# Nanobody side chains at the surface of a JAB domain-containing protein

The target was a bacterial JAB domain-containing protein.

Target sequence: MSHWPEHILDEVGRHLEAAYPFEGCGVILRAEGSGALRIRPLRNAADNPRVAYAFAPEEWLAVCMDADVRSERVVCVFHSHVDAPATFSREDLLRAAPEGHPLLPDVSYLIGSVHRGCVHYVSEYEWLEGNFVLRTG

Starting nanobody, numbered sequentially along the chain: QGQLVESGGGLVQPGGSLRLSCADAGDLFPLSVMAWYRQAPGKERELVARISPMGSTEYADFVKGRFTISRDNAKSTLYLQMNSLKPEDTAMYYCARFLFFTADNTYWGQGTRVTVSA

Folding the sequences together gives this model.
């Protein structure tokens, strides 16, 4: 059972479905004071967006600057796997933790399996003891 | 060529200090996780310290408070203040830049040599 509120998961799901047949992506942000959550969808700038995701540098900078102005922090990066399981791939690992160290510490990864344009399920991974492990609750 | 240029290495006595610098010619420094790695002859490259875009730091266990990583985003420059140097700190020191949003997300400098000799 995900610890995210249903309306957050629904909003993520809608974005991931809208991106099909490309991988959708974005972030979840949390306000430092109130704890309020919001979604920031991002354009998939990967060269092959059917099988990978990437953020454009200028858009990622905008996310970071906007979060600072709003006193928010990125708490989750989400993306989809198109017609494939929501398992944390080797490619996902290399992007998240090159040289074995997470680039975004304390940030989880939420993966949606989008099958034929519909979100089938989501899985969430967090960094624990040198690995990304499935968050079970 | 590479976009990362290290400087500040040299020969120093045990107990001495050095300050390493790494200039990033690219425009993505503010977004980057920056790090120092080192490699002694015949050994594998190992992490020394990392610093996030927002200034959060992580140090290897062997540092034990002797080194301080810092960054100046206005100058696109990464620093490593090394104090209480020991002979086992002798190595090539490399600046690394990690860019989360690409498949090729790691860039390395050419290195600067630190020699700590009794």
């Amino acid at each position: 059972m995900s610890h995210w509120p249903e309306h957050i998961l629904d909003e993520v799901g809608r974005h991931l479905e809208a991106a099909y047949p490309f991988e959708g992506c974005g972030v979840i942000l949390r306000a430092e004071g109130s704890g309020a959550l919001r979604i920031r969808p991002l354009r998939n700038a990967a060269d092959n967006p059917r099988v990978a995701y990437a953020f454009a540098p200028e858009e990622w900078l905008a996310v970071c600057m906007d979060a600072d102005v709003r006193s928010e922090r990125v708490v989750c990066v989400f993306h989809s796997h198109v017609d494939a399981p929501a398992t944390f791939s080797r490619e996902d690992l290399l992007r998240a933790a090159p040289e074995g160290h997470p680039l975004l510490p304390d940030v989880s990864y939420l993966i949606g399996s989008v099958h034929r344009g519909c979100v089938h399920y989501v899985s969430e991974y967090e960094w624990l003891e040198g690995n990304f492990v499935l968050r079970t609750g | 060529q590479g976009q990362l240029v290290e400087s500040g290495g040299g020969l120093v006595q045990p107990g001495g200090s050095l300050r390493l610098s790494c200039a990033d010619a690219g425009d993505l420094f503010p977004l980057s996780v920056m790090a120092w790695y080192r490699q002694a002859p015949g050994k594998e490259r190992e992490l020394v310290a990392r610093i996030s875009p927002m200034g959060s730091t992580e140090y290897a266990d062997f540092v034990k408070g002797r080194f301080t990583i810092s960054r100046d985003n206005a100058k696109s420059t990464l620093y490593l203040q090394m104090n209480s140097l020991k002979p086992e700190d002798t190595a090539m020191y490399y600046c690394a830049r990690f860019l989360f949003f690409t498949a090729d997300n790691t860039y390395w400098g050419q290195g600067t040599r630190v020699t700590v000799s009794a």

All structures and binding effects here were predicted, so experiments might show something different.

## CDR2 and the CDR3 loop

The first variant was R50->K + F100->R. The binder's R50, in CDR2, lay against target H101 and hydrogen-bonded to the backbone of H101 and P102. Its F100, in CDR3, sat among target F55, V77, L103, L104 and Y109. The variant ranked far lower than the start and could not be placed reliably. Burying a charge among hydrophobic residues was a plausible cost, though neither change was isolated.

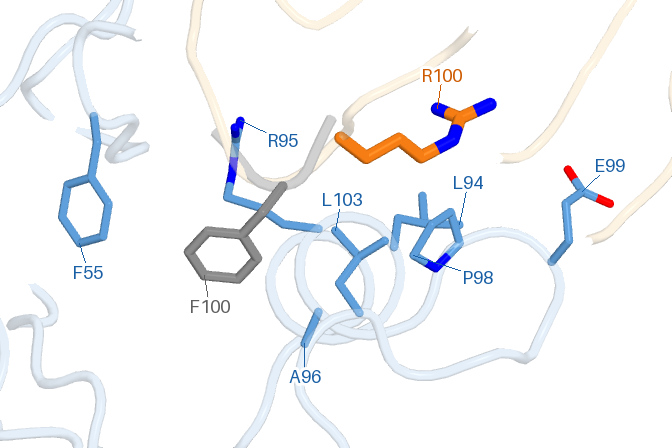
F100->R, with the old side chain gray, the new one orange, and target F55, L94, R95, A96, P98, E99 and L103 blue. Here and below, any dashes link polar atoms that lie close in one sampled model; the discussion ignores those that don't recur across predictions.

Next came F100->L + F101->S + N105->D. Beside F100 and its hydrophobic contacts, binder F101 touched target F55, P57 and W60, while binder N105 hydrogen-bonded to the target backbone at L94 and R95. Binding was predicted to be much weaker. No dependable arrangement emerged, perhaps because so much aromatic surface had been removed.

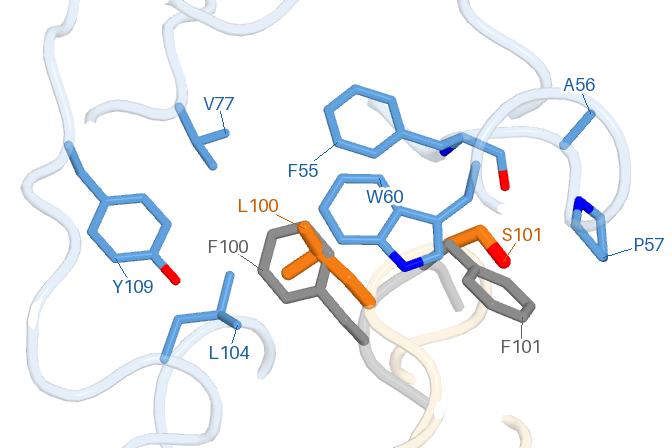
F100->L + F101->S near target F55, P57, W60, V77 and L104.

N105->Y alone replaced the asparagine bonded to target L94 and R95. It ranked lower, with its placement uncertain. Tyrosine probably could not reproduce the short amide's fit against that backbone.

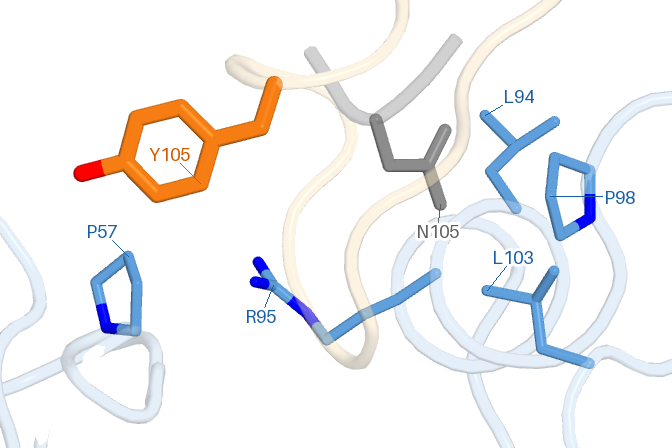
N105->Y beside target L94, R95, P98 and L103.

R50->W + F98->Y + N105->R replaced both backbone-bonding residues, along with binder F98, which rested on target P98, E99 and L103. The calculation strongly disfavored it and gave no clear geometry. Crowding by larger side chains was one possible cause. The start remained the working design.

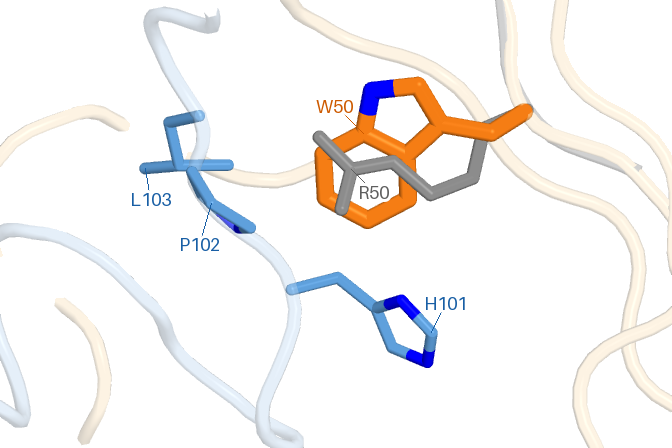
R50->W, overlaid on the starting pose, near target H101, P102 and L103.

F100->Y + T102->W added a hydroxyl to the ring in the hydrophobic patch and enlarged a threonine that only grazed target R95. The pair ranked higher and became the working design. Binder Y100 met target W60, L103 and L104, while W102 covered target A54, F55, A56 and P57. Binder F101 now reached target V77, L104 and Y109, and framework Y37 gained a hydrogen bond to target H101, although N105 lost its bond to target L94. The broad indole surface may have helped, but neither change could be credited alone.

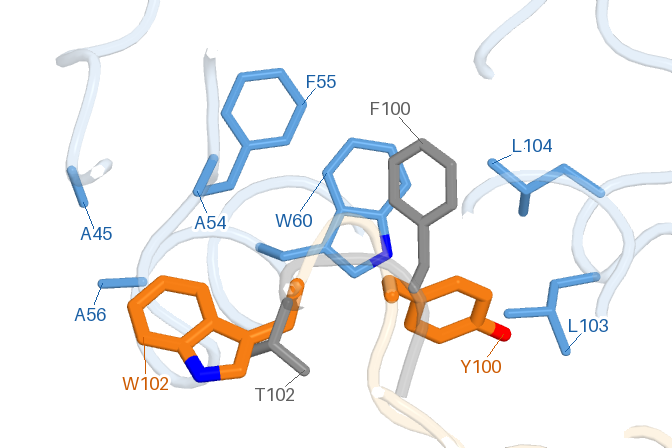
F100->Y + T102->W among target A54, F55, A56, W60, L103 and L104.

In L99->T + Y100->H + A103->R, the old leucine touched target P57, the tyrosine met target W60, L103 and L104, and the alanine brushed target R95. These changes were predicted to destabilize the complex greatly, and their contacts were unresolved. More polar side chains probably suited this oily surface poorly.

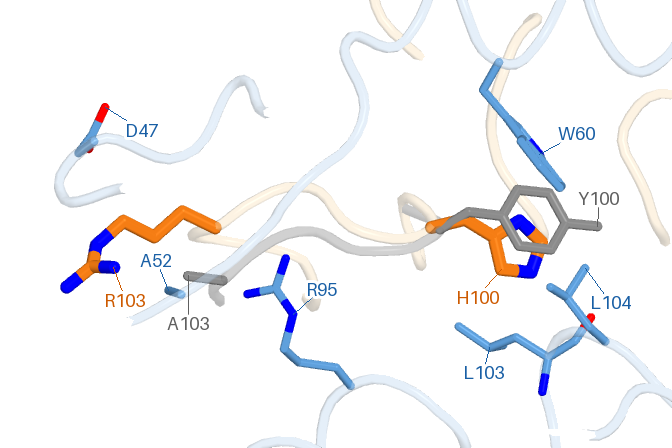
Y100->H + A103->R near target W60, R95, L103 and L104.

R50->W + M54->L + F98->Y followed. Binder R50 bonded to the backbone of target H101 and P102, M54 lay along target L61, C64, M65 and D68, and F98 contacted target P98 and L103. The variant ranked far below the working design and lacked a trustworthy pose. R50->W and F98->Y had also appeared together in an earlier disfavored variant, casting suspicion on them without separating their effects.

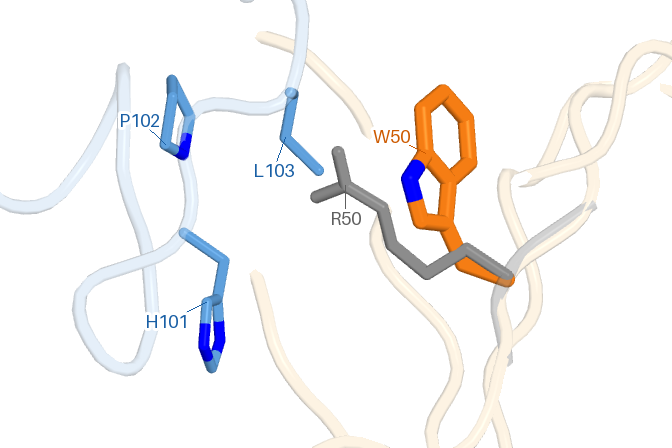
R50->W, superimposed on the working design's pose, beside target H101, P102 and L103.

M54->L + F98->D + Y100->F altered the same methionine and phenylalanine and removed the hydroxyl from the ring beside target W60. Predicted binding was far weaker, with no reliable structure. An aspartate against nonpolar target P98 and L103 seemed the likeliest liability.

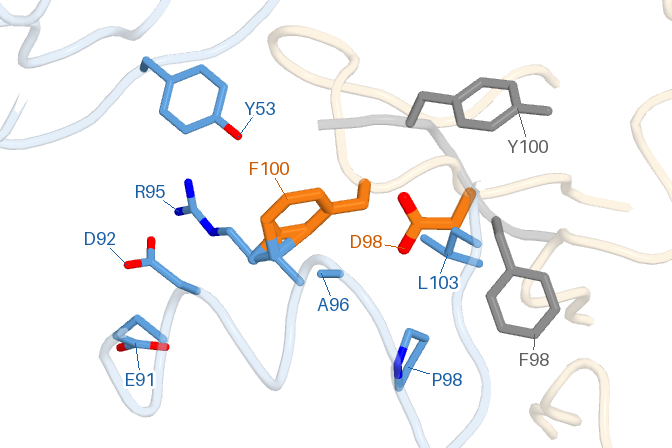
F98->D + Y100->F near target E91, D92, R95, P98 and L103.

F101->R exchanged a ring surrounded by target Y53, F55, W60, V77, L104 and Y109. This single change was strongly disfavored by the calculation. Its contacts could not be assigned, but the result suggested that this pocket needed a hydrophobic occupant and tolerated charge badly.

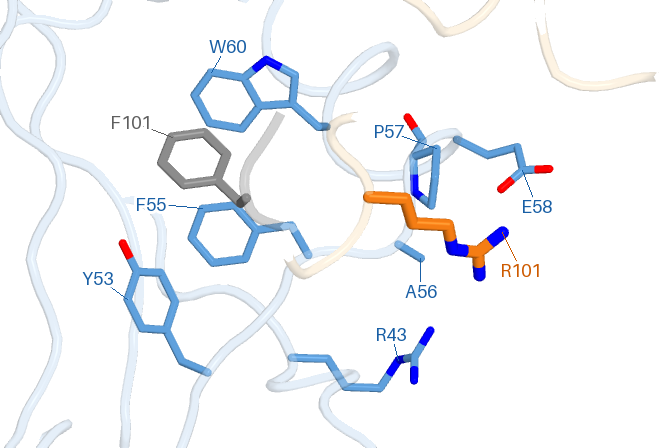
F101->R, laid onto the working design's pose, near target Y53, F55, P57 and W60.

L99->F + Y100->W enlarged the residues facing target P57 and the patch of target W60, L103 and L104. The pair ranked much lower, without a well-defined binding mode. Both residues remained hydrophobic, so excess bulk was a reasonable explanation.

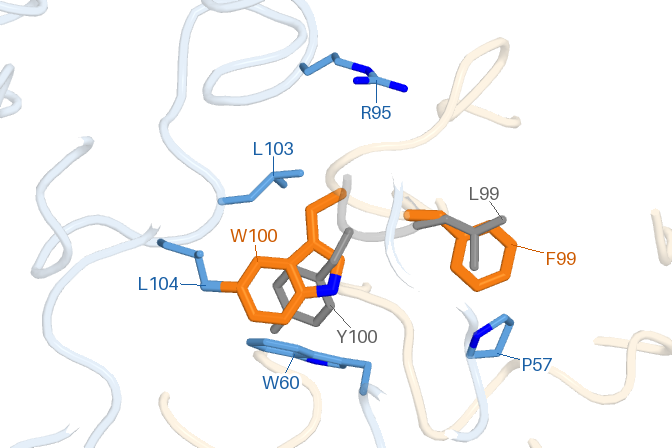
L99->F + Y100->W beside target P57, W60, L103 and L104.

## The target helix around L61

P53->L changed a CDR2 proline that made only glancing contact with target L61. It was predicted to stabilize the complex and joined the working design. The leucine settled against target L61, and binder R50 again rested on target H101. A longer nonpolar side chain probably filled space that proline had left open.

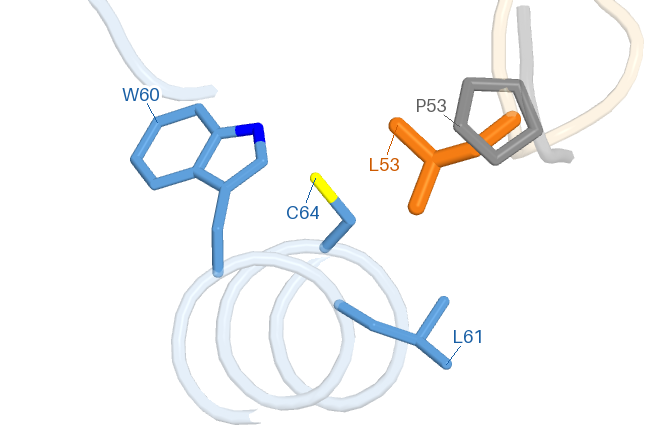
P53->L facing target W60, L61 and C64.

In CDR1, L31->R replaced a leucine lying against target P57, E58 and L61. The calculation disfavored it heavily and left its position on the target uncertain. Despite the nearby glutamate, arginine may have been a poor partner for the proline and leucine.

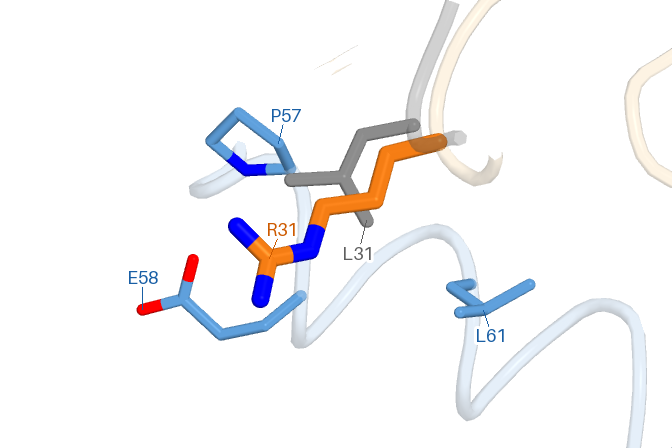
L31->R near target P57, E58 and L61.

L31->Y + R50->T + Y100->L changed that same leucine, the arginine bonded to target H101 and P102, and the tyrosine against target W60, L103 and L104. The variant was predicted to bind more tightly, and all three changes were carried forward. Binder Y31 and L100 kept their predecessors' partners, whereas T50 made no persistent contact. The binder's own E58 reached target P105, W102 hydrogen-bonded to the backbone of target F55, and F101 lost contact with target Y109. Position 100 apparently did not require a ring here, although leucine had earlier been part of a disfavored combination.

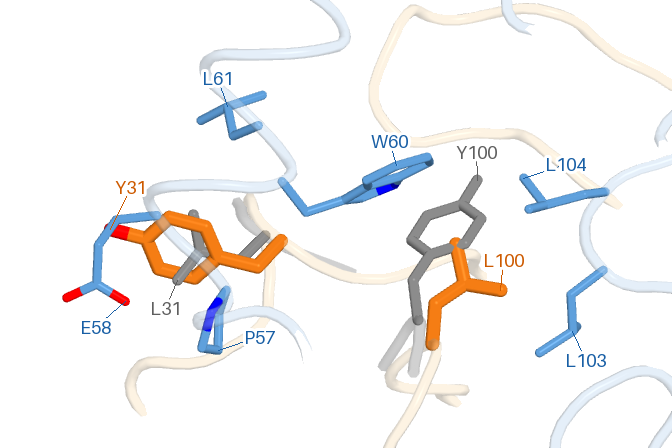
L31->Y + Y100->L among target P57, E58, W60, L61, L103 and L104.

Y31->W enlarged the ring resting on target P57, E58 and L61. It ranked far lower. Tryptophan touched the same residues, so the contacts did not explain the drop.

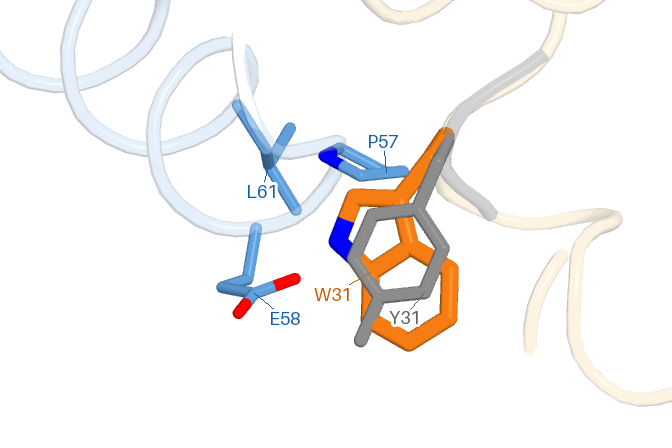
Y31->W against target P57, E58 and L61.

## The target segment from L94 to P105

T50->R restored arginine where threonine had no lasting target partner. The reversal was predicted to destabilize the complex. Arginine bonded to the backbone of target P102 and touched target L103, but binder E58 left target P105. Binder W102 lost its hydrogen bond to target F55, while F101 gained a backbone bond there. Threonine may therefore have allowed a better overall fit, even without contacts of its own.

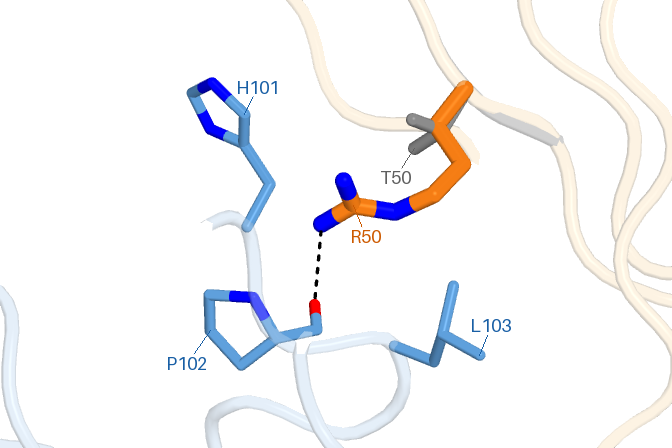
T50->R beside target H101, P102 and L103.

N105->M replaced an asparagine that now only skimmed target L94, R95, P98 and L103. Much weaker binding was predicted. Methionine found no stable partner, binder E58 and L99 lost target P105 and P57 respectively, and W102 lost its bond to target F55. Asparagine may have supported the shape of CDR3 more than its light contacts implied.

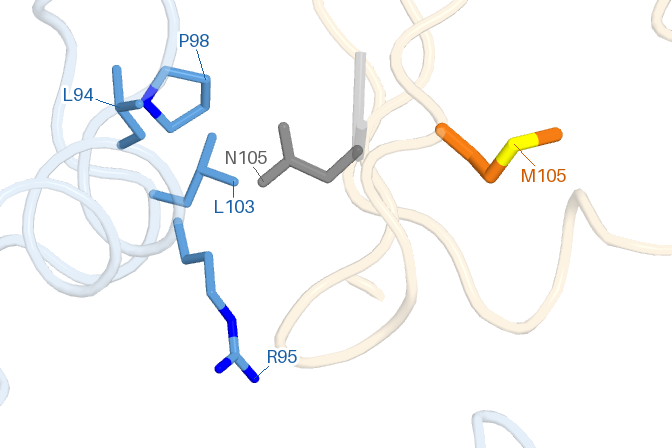
N105->M near target L94, R95, P98 and L103.

## The whole interface

The best design carried L31->Y + R50->T + P53->L + F100->L + T102->W. It ranked far higher than the start, and its interface was predicted with moderate confidence.

Final sequence: QGQLVESGGGLVQPGGSLRLSCADAGDLFPYSVMAWYRQAPGKERELVATISLMGSTEYADFVKGRFTISRDNAKSTLYLQMNSLKPEDTAMYYCARFLLFWADNTYWGQGTRVTVSA

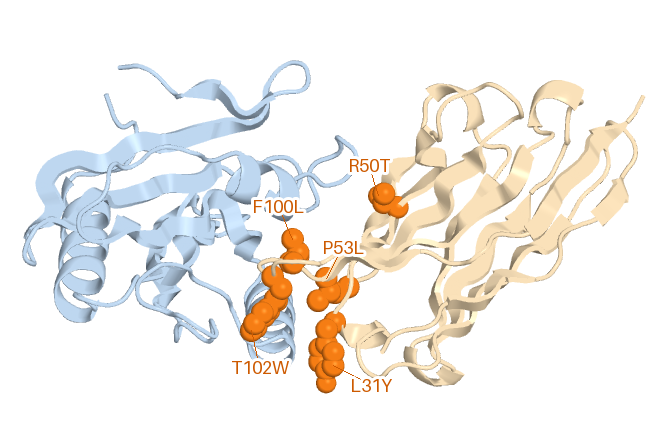
The final complex, with the target pale blue, the binder pale orange and side chains differing from the start as orange spheres.

The predictions favored a hydrophobic CDR3: F101 in the pocket around target F55, W60 and V77, F98 against target P98 and L103, a moderately sized hydrophobic residue at 100, and W102 beside target A54 and F55. Along the target helix containing L61, the favored binder had tyrosine at 31, leucine at 53 and its original M54. Framework Y37, L47 and W108 added contacts with target E99 or H101. Smaller polar residues were preferred at binder positions 50 and 105, namely threonine and asparagine.

The predictions argued against arginine at binder positions 31 and 101, tryptophan at 31, and tyrosine or methionine at 105. Less directly, the combined changes argued against charge or extra bulk at binder positions 98 to 100.